Designing a minibinder against a gamma-glutamylcyclotransferase

An exposed strand edge offers backbone hydrogen bonds, but a partner that takes them must also suit the side chains around it. At this site on the gamma-glutamylcyclotransferase of Candidatus Phosphoribacter hodrii, a 69-residue minibinder faces nonpolar leucines and tryptophans mixed with charged arginines and glutamate. Every structure and binding outcome here comes from computation, not experiment.

Target sequence: MDPSDLMLAYGTLRAGVPPYEEFDLPARETVRAGVRVPGWLFDLGAYPAARLDLAALRGERPVTATFVADVVRFGLDRPVDEALATFDEYEEVDPDSSPNIYRRLLIPLAGLGGLTDDSVGVGADLAGRWAWIYEWVGSIEDLPEVPSGDWLAR

Starting binder sequence: MRIEILAPSSSYEKAKELKDRLARENNGKLNIKIFFVDDDDDDDDVLVIIVDEDNATEEQFEELLDVLR

Predicted starting complex, target first:
């Protein structure tokens, strides 16, 4: 069973961005660009680390910080479950193990909006959907923050 | 596959009730774990719900997502 064929991609999984190393990534297409996600974006050099503001994402606390992600659809060139397994390998996530440096989390798209004039946000067509995101759960203590919140504008 | 789902703390009682019911309907094979997660201070409660998706029917999983919305 495949809970969603959508992902919030904020780094090298964004469509049209080269992987940080040679890797045959599943095909993705952007269905909504420039969505602001509650949280912070940090710079690991070759790729970013996002830390979610989980309470703000669920509307239990005001949004005070966001980073930029695209909603991408996958499952285009291979079944969704095979694509997810490939993304997990790329992100070095073992879904059956607790100690990962990224975790794959399913989050609702409802309430994610554009915070600029150029951003449409999620919109009504996607508001009932859920999307995968790879959240960095390692240390951020000494990582520089991406000032714009947008990996492609750094 | 284990699925981690972000849910509001307000859904805890409904999630717990659903977990117990689905476990009975699945003859105890469906494993759902409910965790409270503090992300920066003690006043915020957020749930991460972990589901062993391999044992859930599509209908059971869709119902779970509806409850957690």
């Amino acid at each position: 069973m495949d809970p969603s064929d959508l992902m919030l991609a904020y780094g090298t999984l964004r469509a049209g961005v080269p992987p940080y190393e040679e890797f045959d990534l599943p095909a993705r297409e952007t269905v909504r660009a420039g969505v602001r996600v509650p949280g912070w974006l940090f710079d690991l050099g070759a790729y970013p680390a996002a830390r979610l503001d989980l309470a703000a994402l669920r509307g239990e606390r005001p949004v005070t910080a966001t980073f930029v992600a695209d909603v991408v659809r996958f499952g285009l060139d291979r079944p969704v479950d095979e694509a997810l397994a490939t993304f997990d390998e790329y992100e070095e996530v073992d879904p059956d193990s607790s100690p990962n440096i990224y975790r794959r989390l399913l989050i609702p798209l409802a309430g994610l909006g554009g915070l600029t004039d150029d951003s449409v946000g999620v919109g009504a067509d996607l508001a009932g959907r859920w999307a995968w995101i790879y959240e960095w759960v390692g240390s951020i203590e000494d990582l520089p923050e991406v000032p714009s919140g947008d990996w492609l504008a750094r | 596959m284990r699925i981690e789902i972000l849910a509001p703390s307000s859904s805890y009682e409904k999630a717990k009730e659903l977990k117990d019911r689905l476990a009975r309907e699945n003859n105890g094979k469906l494993n759902i774990k409910i965790f409270f997660v503090d992300d920066d201070d003690d006043d915020d409660d957020v749930l991460v719900i972990i589901v062993d998706e391999d044992n859930a029917t599509e209908e059971q999983f869709e119902e779970l997502l509806d409850v957690l919305r």

The binder's first strand pairs with the target through backbone hydrogen bonds from E4 and L6 to target L106. Binder I3 and I5 lie against target L106 and nearby tryptophans, while binder L6 and V46 face the target helix carrying L54 and R58. The binder's second helix reaches target M1, P3 and W130. This design is the initial reference, and any design that improves on the reference replaces it.

With R2K+E4D+L6N+R69Q, predicted affinity falls sharply. The variant cannot be placed reliably on the target, so only the old contacts offer clues. Binder L6 sits among target L54, L57, R58 and I107, and putting a polar amide in this largely nonpolar spot is a plausible cost. However, the strand-pairing E4, the peripheral R2 and the terminal R69, which meets target G128 and W130, all change with it.

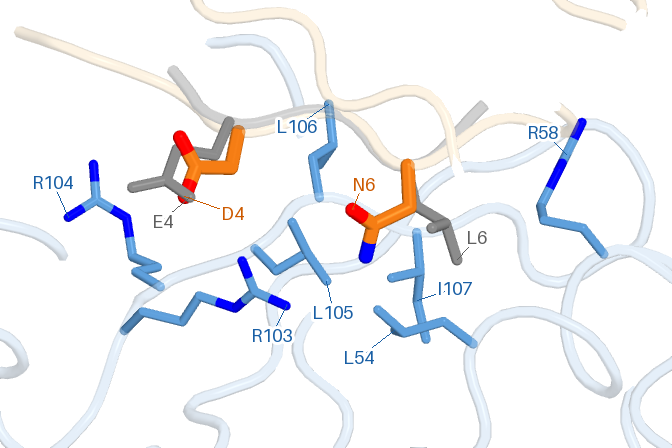
Binder L6N and E4D near target L54, R58 and R103 to I107, with old side chains gray, new ones orange and target residues blue. Throughout, dashed lines are the polar contacts of just the one model drawn; the text counts only contacts that most of the models share.

The next design carries S9Y+A23E, and predicted affinity rises. Both substitutions lie in the binder's first helix. Position 9 only grazes target E60 as either serine or tyrosine, and position 23 has no lasting contact before or after, so the contacts do not explain the gain. The pair is carried forward in the new reference.

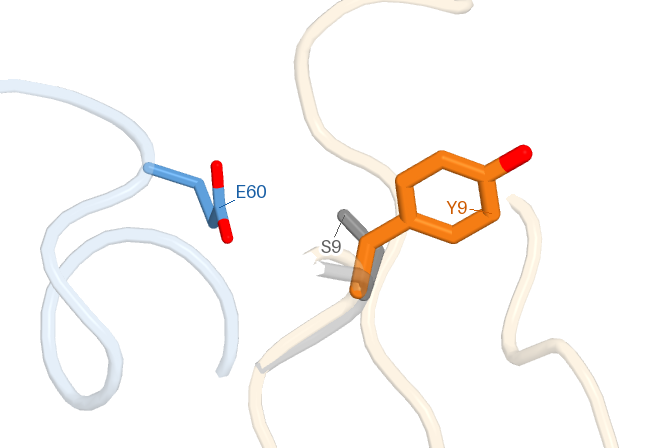
Binder S9Y beside target E60.

L6F, in the first strand, makes computed binding go down steeply. The leucine fits among target L54, L57, R58, L105 and I107, with its backbone bonded to target R58 and L106, whereas phenylalanine yields no convincing complex. Since both are hydrophobic, I suspect the rigid ring is too large for the space between the target's helix and strand.

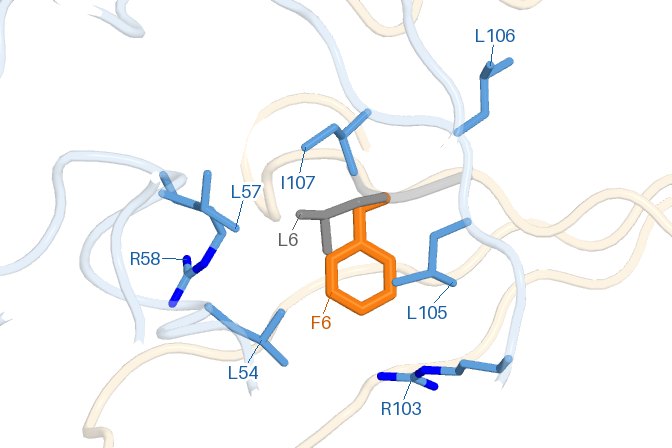
Binder L6F among target L54, L57, R58, L105 and I107.

One residue along, A7Q gives much lower predicted affinity. The alanine only brushes target R58, yet with glutamine the binding mode becomes uncertain. The longer side chain may crowd the interface or disturb the binder's own packing. Evidently a residue with little contact is not necessarily free to change.

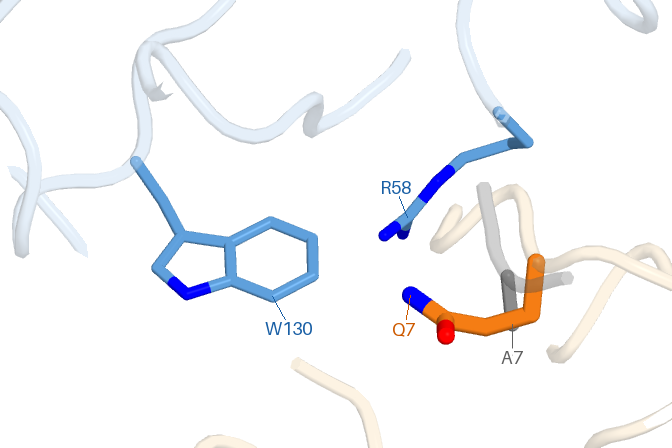
Binder A7Q with target R58 and W130.

For Y9W+D39F+E58R+R69Q, predicted binding is greatly reduced, and no dependable complex emerges. D39F removes a loop carboxylate that pairs with target R61, E58R reverses a charge beside target M1, and R69Q alters the residue bonded to the backbone of target G128. Y9W adds bulk near target E60. Any of these could contribute.

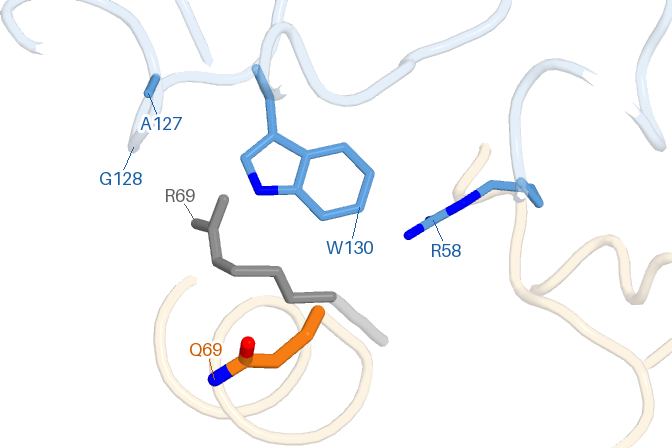
Binder R69Q near target R58, A127, G128 and W130.

Predicted affinity decreases markedly with V46M, in the third strand. The compact, branched valine rests against target L54, A55 and R58, while the methionine variant has no well-defined position on the target. A longer side chain probably cannot fit against this helix, even a nonpolar one.

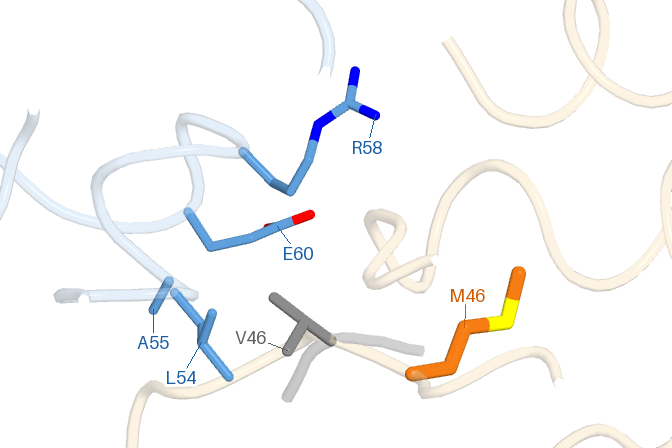
Binder V46M facing target L54, A55, R58 and E60.

Y9S+E23A+N31L+V46A leaves predicted binding essentially unchanged. Binder A46 keeps target R58 but loses L54 and A55, while binder V37 picks up target L54 and binder S9 hydrogen-bonds to target E60. Binder D44 loses its salt bridge to target R61, and positions 23 and 31 stay clear of the interface. Gains and losses may cancel, although the contacts leave it unclear why undoing the earlier pair carries no net cost. The reference stays, with Y9 and E23.

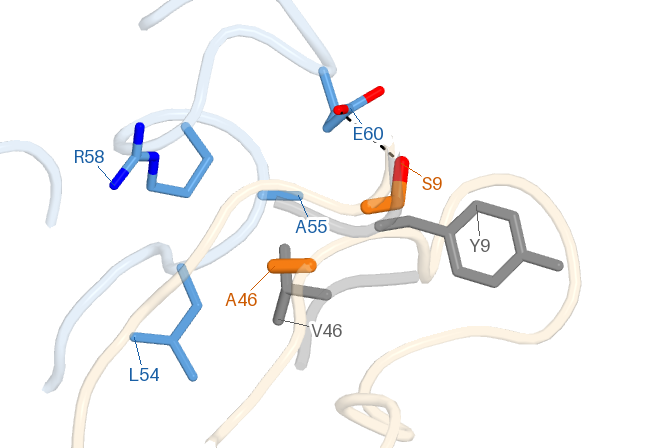
Binder V46A and Y9S with target L54, A55, R58 and E60.

With Y9F, predicted affinity holds about level. The phenylalanine makes a backbone hydrogen bond with target E60, which the tyrosine only skims. The hydroxyl therefore seems dispensable, but removing it brings no clear advantage, and Y9 is retained.

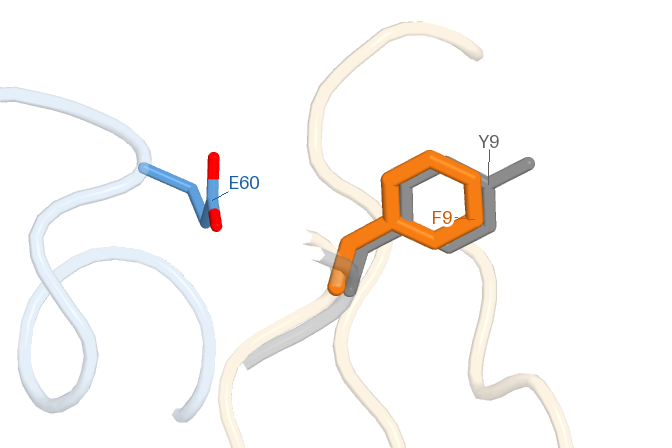
Binder Y9F beside target E60.

Computed binding goes far down for I3M+L6I+A7G+R69A, with no trustworthy arrangement of the chains. Isoleucine moves the branch point of the closely surrounded L6, and glycine may loosen the strand beside it. I3M changes the side chain against target P3 and W132, and R69A shortens the one at target G128. These effects cannot be separated.

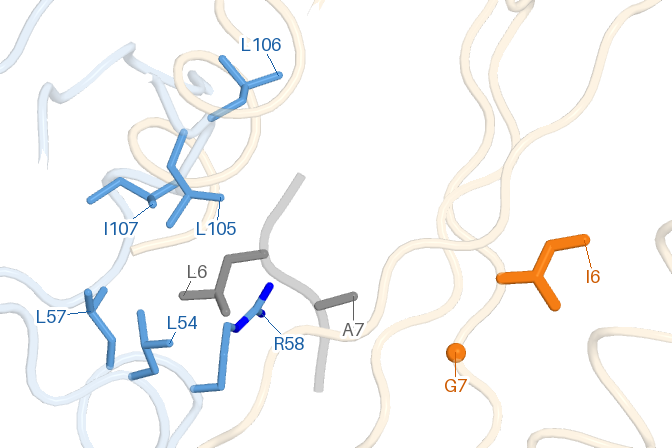
Binder L6I and A7G near target L54, L57, R58 and L105 to I107.

I3V increases predicted affinity. In the reference, this first-strand isoleucine touches target P3 and W132; valine touches target L106 and W132. Removing one carbon while keeping a branched, strand-favoring residue may let the paired strands settle together better. The gain comes despite the loss of a hydrogen bond from binder R2 to the backbone of target P95, and this design becomes the reference.

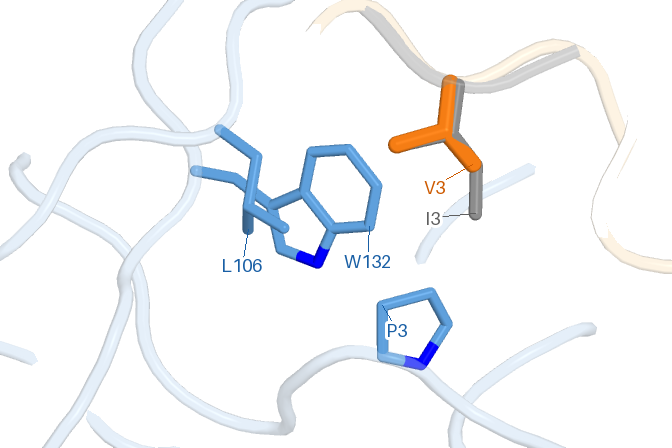
Binder I3V among target P3, L106 and W132.

With V46Q, predicted affinity is far lower. Valine's contacts with target L54, A55 and R58 give way to an interface too uncertain to read. Glutamine is polar and methionine is not, but both are long, whereas alanine was tolerated alongside other substitutions. That pattern suggests a size limit.

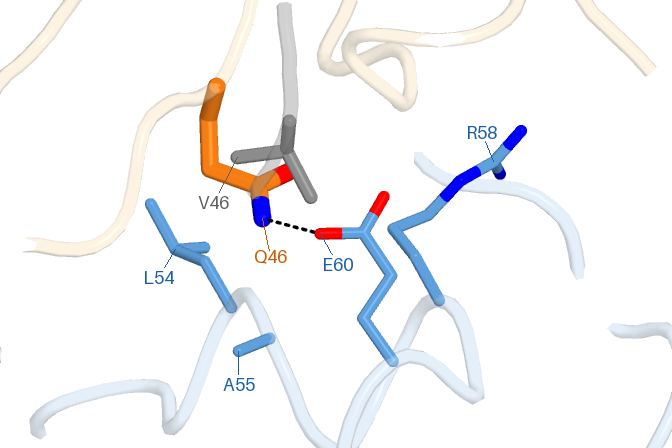
Binder V46Q facing target L54, A55, R58 and E60.

Y9S+D45A+F61K+R69N strongly reduces predicted binding, leaving no credible bound structure. F61K puts a charge where a ring covers target M1 and P3, and R69N shortens a residue lying against target G128 and W130. D45A removes a salt bridge to target R61, while Y9S restores a serine tolerated before. The lost packing is a reasonable suspect, though it is not tested alone.

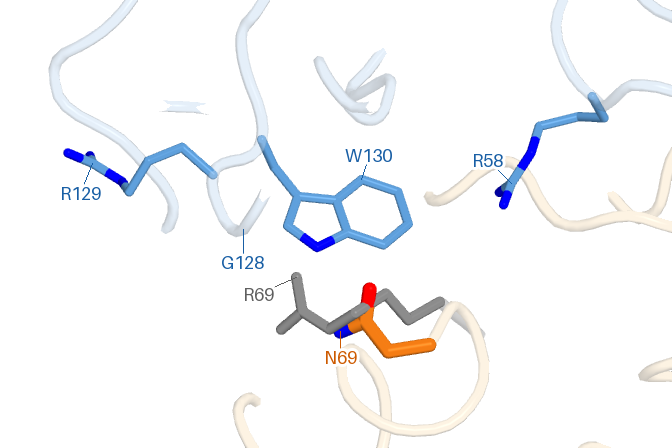
Binder R69N near target R58, G128, R129 and W130.

Predicted affinity falls a long way with E4H+F61M. In the reference, binder E4 adds a salt bridge with target R103 to its strand pairing, and binder F61 lies on target M1 and P3. The variant's contacts cannot be assigned with confidence. Histidine gives up the negative charge and methionine the flat aromatic face, and either loss could matter.

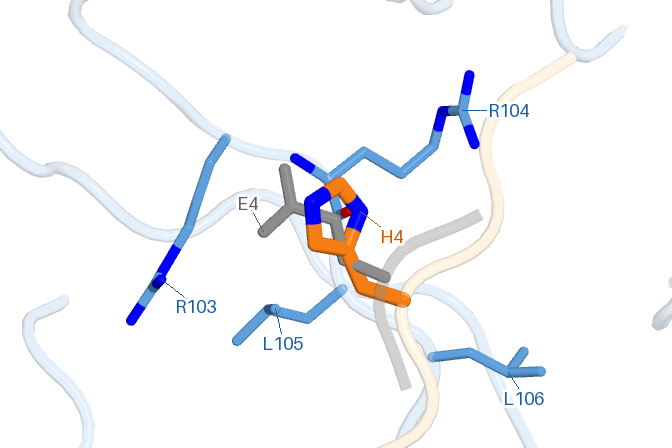
Binder E4H alongside target R103, R104, L105 and L106.

After D44T, computed binding is about the same. This loop aspartate has no persistent contact in the current reference, while threonine leans on target E60. That added contact apparently counts for little, and the substitution is not kept.

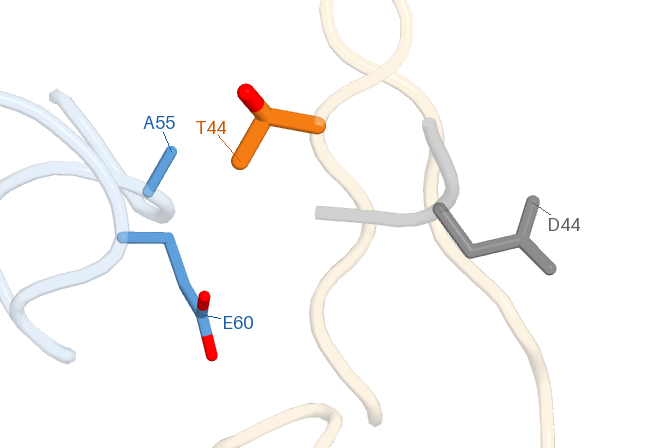
Binder D44T with target A55 and E60.

For D45A+E53F+E58K+L68A, predicted affinity is higher. Binder E53, in a loop, touches only target M1, whereas F53 spreads across target M1, D2 and P3. The ring offers more nonpolar surface, and both E53F and E58K remove negative charge near target D2, which may help. Binder K58 still meets target M1, and binder A68 keeps the leucine's contact with target W130 and backbone bond to target R58. Binder A45 gives up the salt bridge to target R61. Elsewhere, binder R2 gains a backbone hydrogen bond with target R104, while binder I5 loses target L106. No single substitution can take the credit, and all four enter the reference.

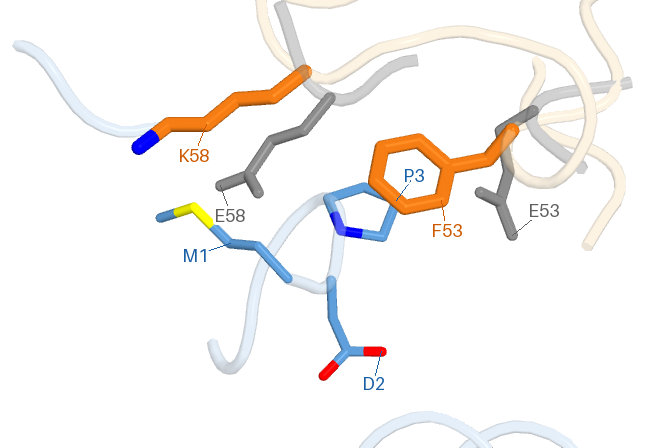
Binder E53F and E58K near target M1, D2 and P3.

E4Y+V37D+K58Y+A68T decreases predicted affinity severely, and the binder finds no clear seat on the target. E4Y puts a bulky ring on the paired strand, and V37D places a charge in the second strand close to target L54. K58Y and A68T alter residues touching target M1 and W130, respectively. Crowding or a partly buried charge could be responsible, but the cause is unresolved.

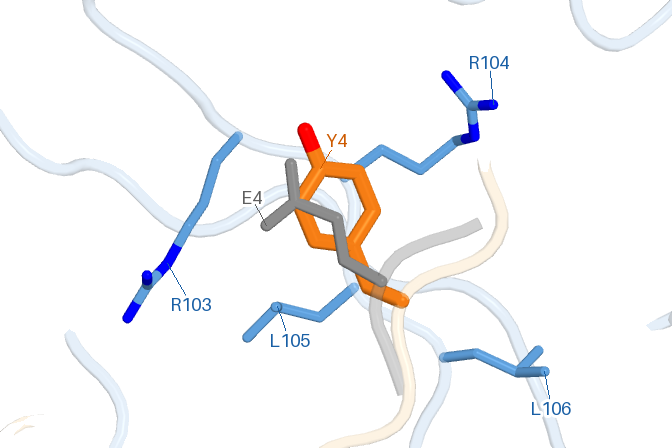
Binder E4Y alongside target R103, R104, L105 and L106.

The best design overall carries I3V+S9Y+A23E+D45A+E53F+E58K+L68A. Its predicted affinity is much higher than that of the starting binder, and its interface is modelled with confidence.

Final binder sequence: MRVEILAPYSSYEKAKELKDRLERENNGKLNIKIFFVDDDDDDDAVLVIIVDFDNATKEQFEELLDVAR

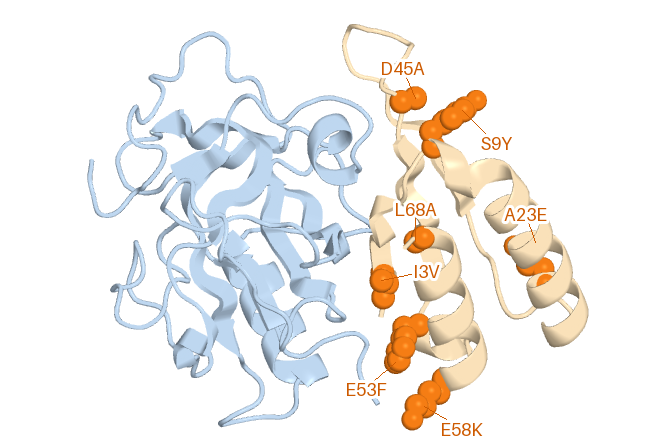
The final complex, with the target pale blue, the binder pale orange and side chains that differ from the start as orange spheres.

The predictions favor a binder that pairs its backbone with target L106 through positions 4 and 6 and surrounds that pairing with closely sized nonpolar side chains. That means leucine at 6 between the target's helix and strand, valine at 3 against target W132, alanine at 7, and a compact residue such as valine at 46. Farther out, the best model has binder F53 and F61 on the target's N-terminal segment, binder I5, L65 and A68 on target W130, binder R69 at target G128, and loop aspartates 39 and 44 paired with target R61. The individual worth of these outer contacts is less certain, and binder positions 9 and 44 tolerate some variation.

The clearest things to avoid, for predicted binding, are a phenylalanine ring at 6, glutamine at 7 and long side chains at 46. Replacing binder E4, F61 or R69 also accompanies large predicted losses, though always together with other substitutions, so keeping them is the cautious choice.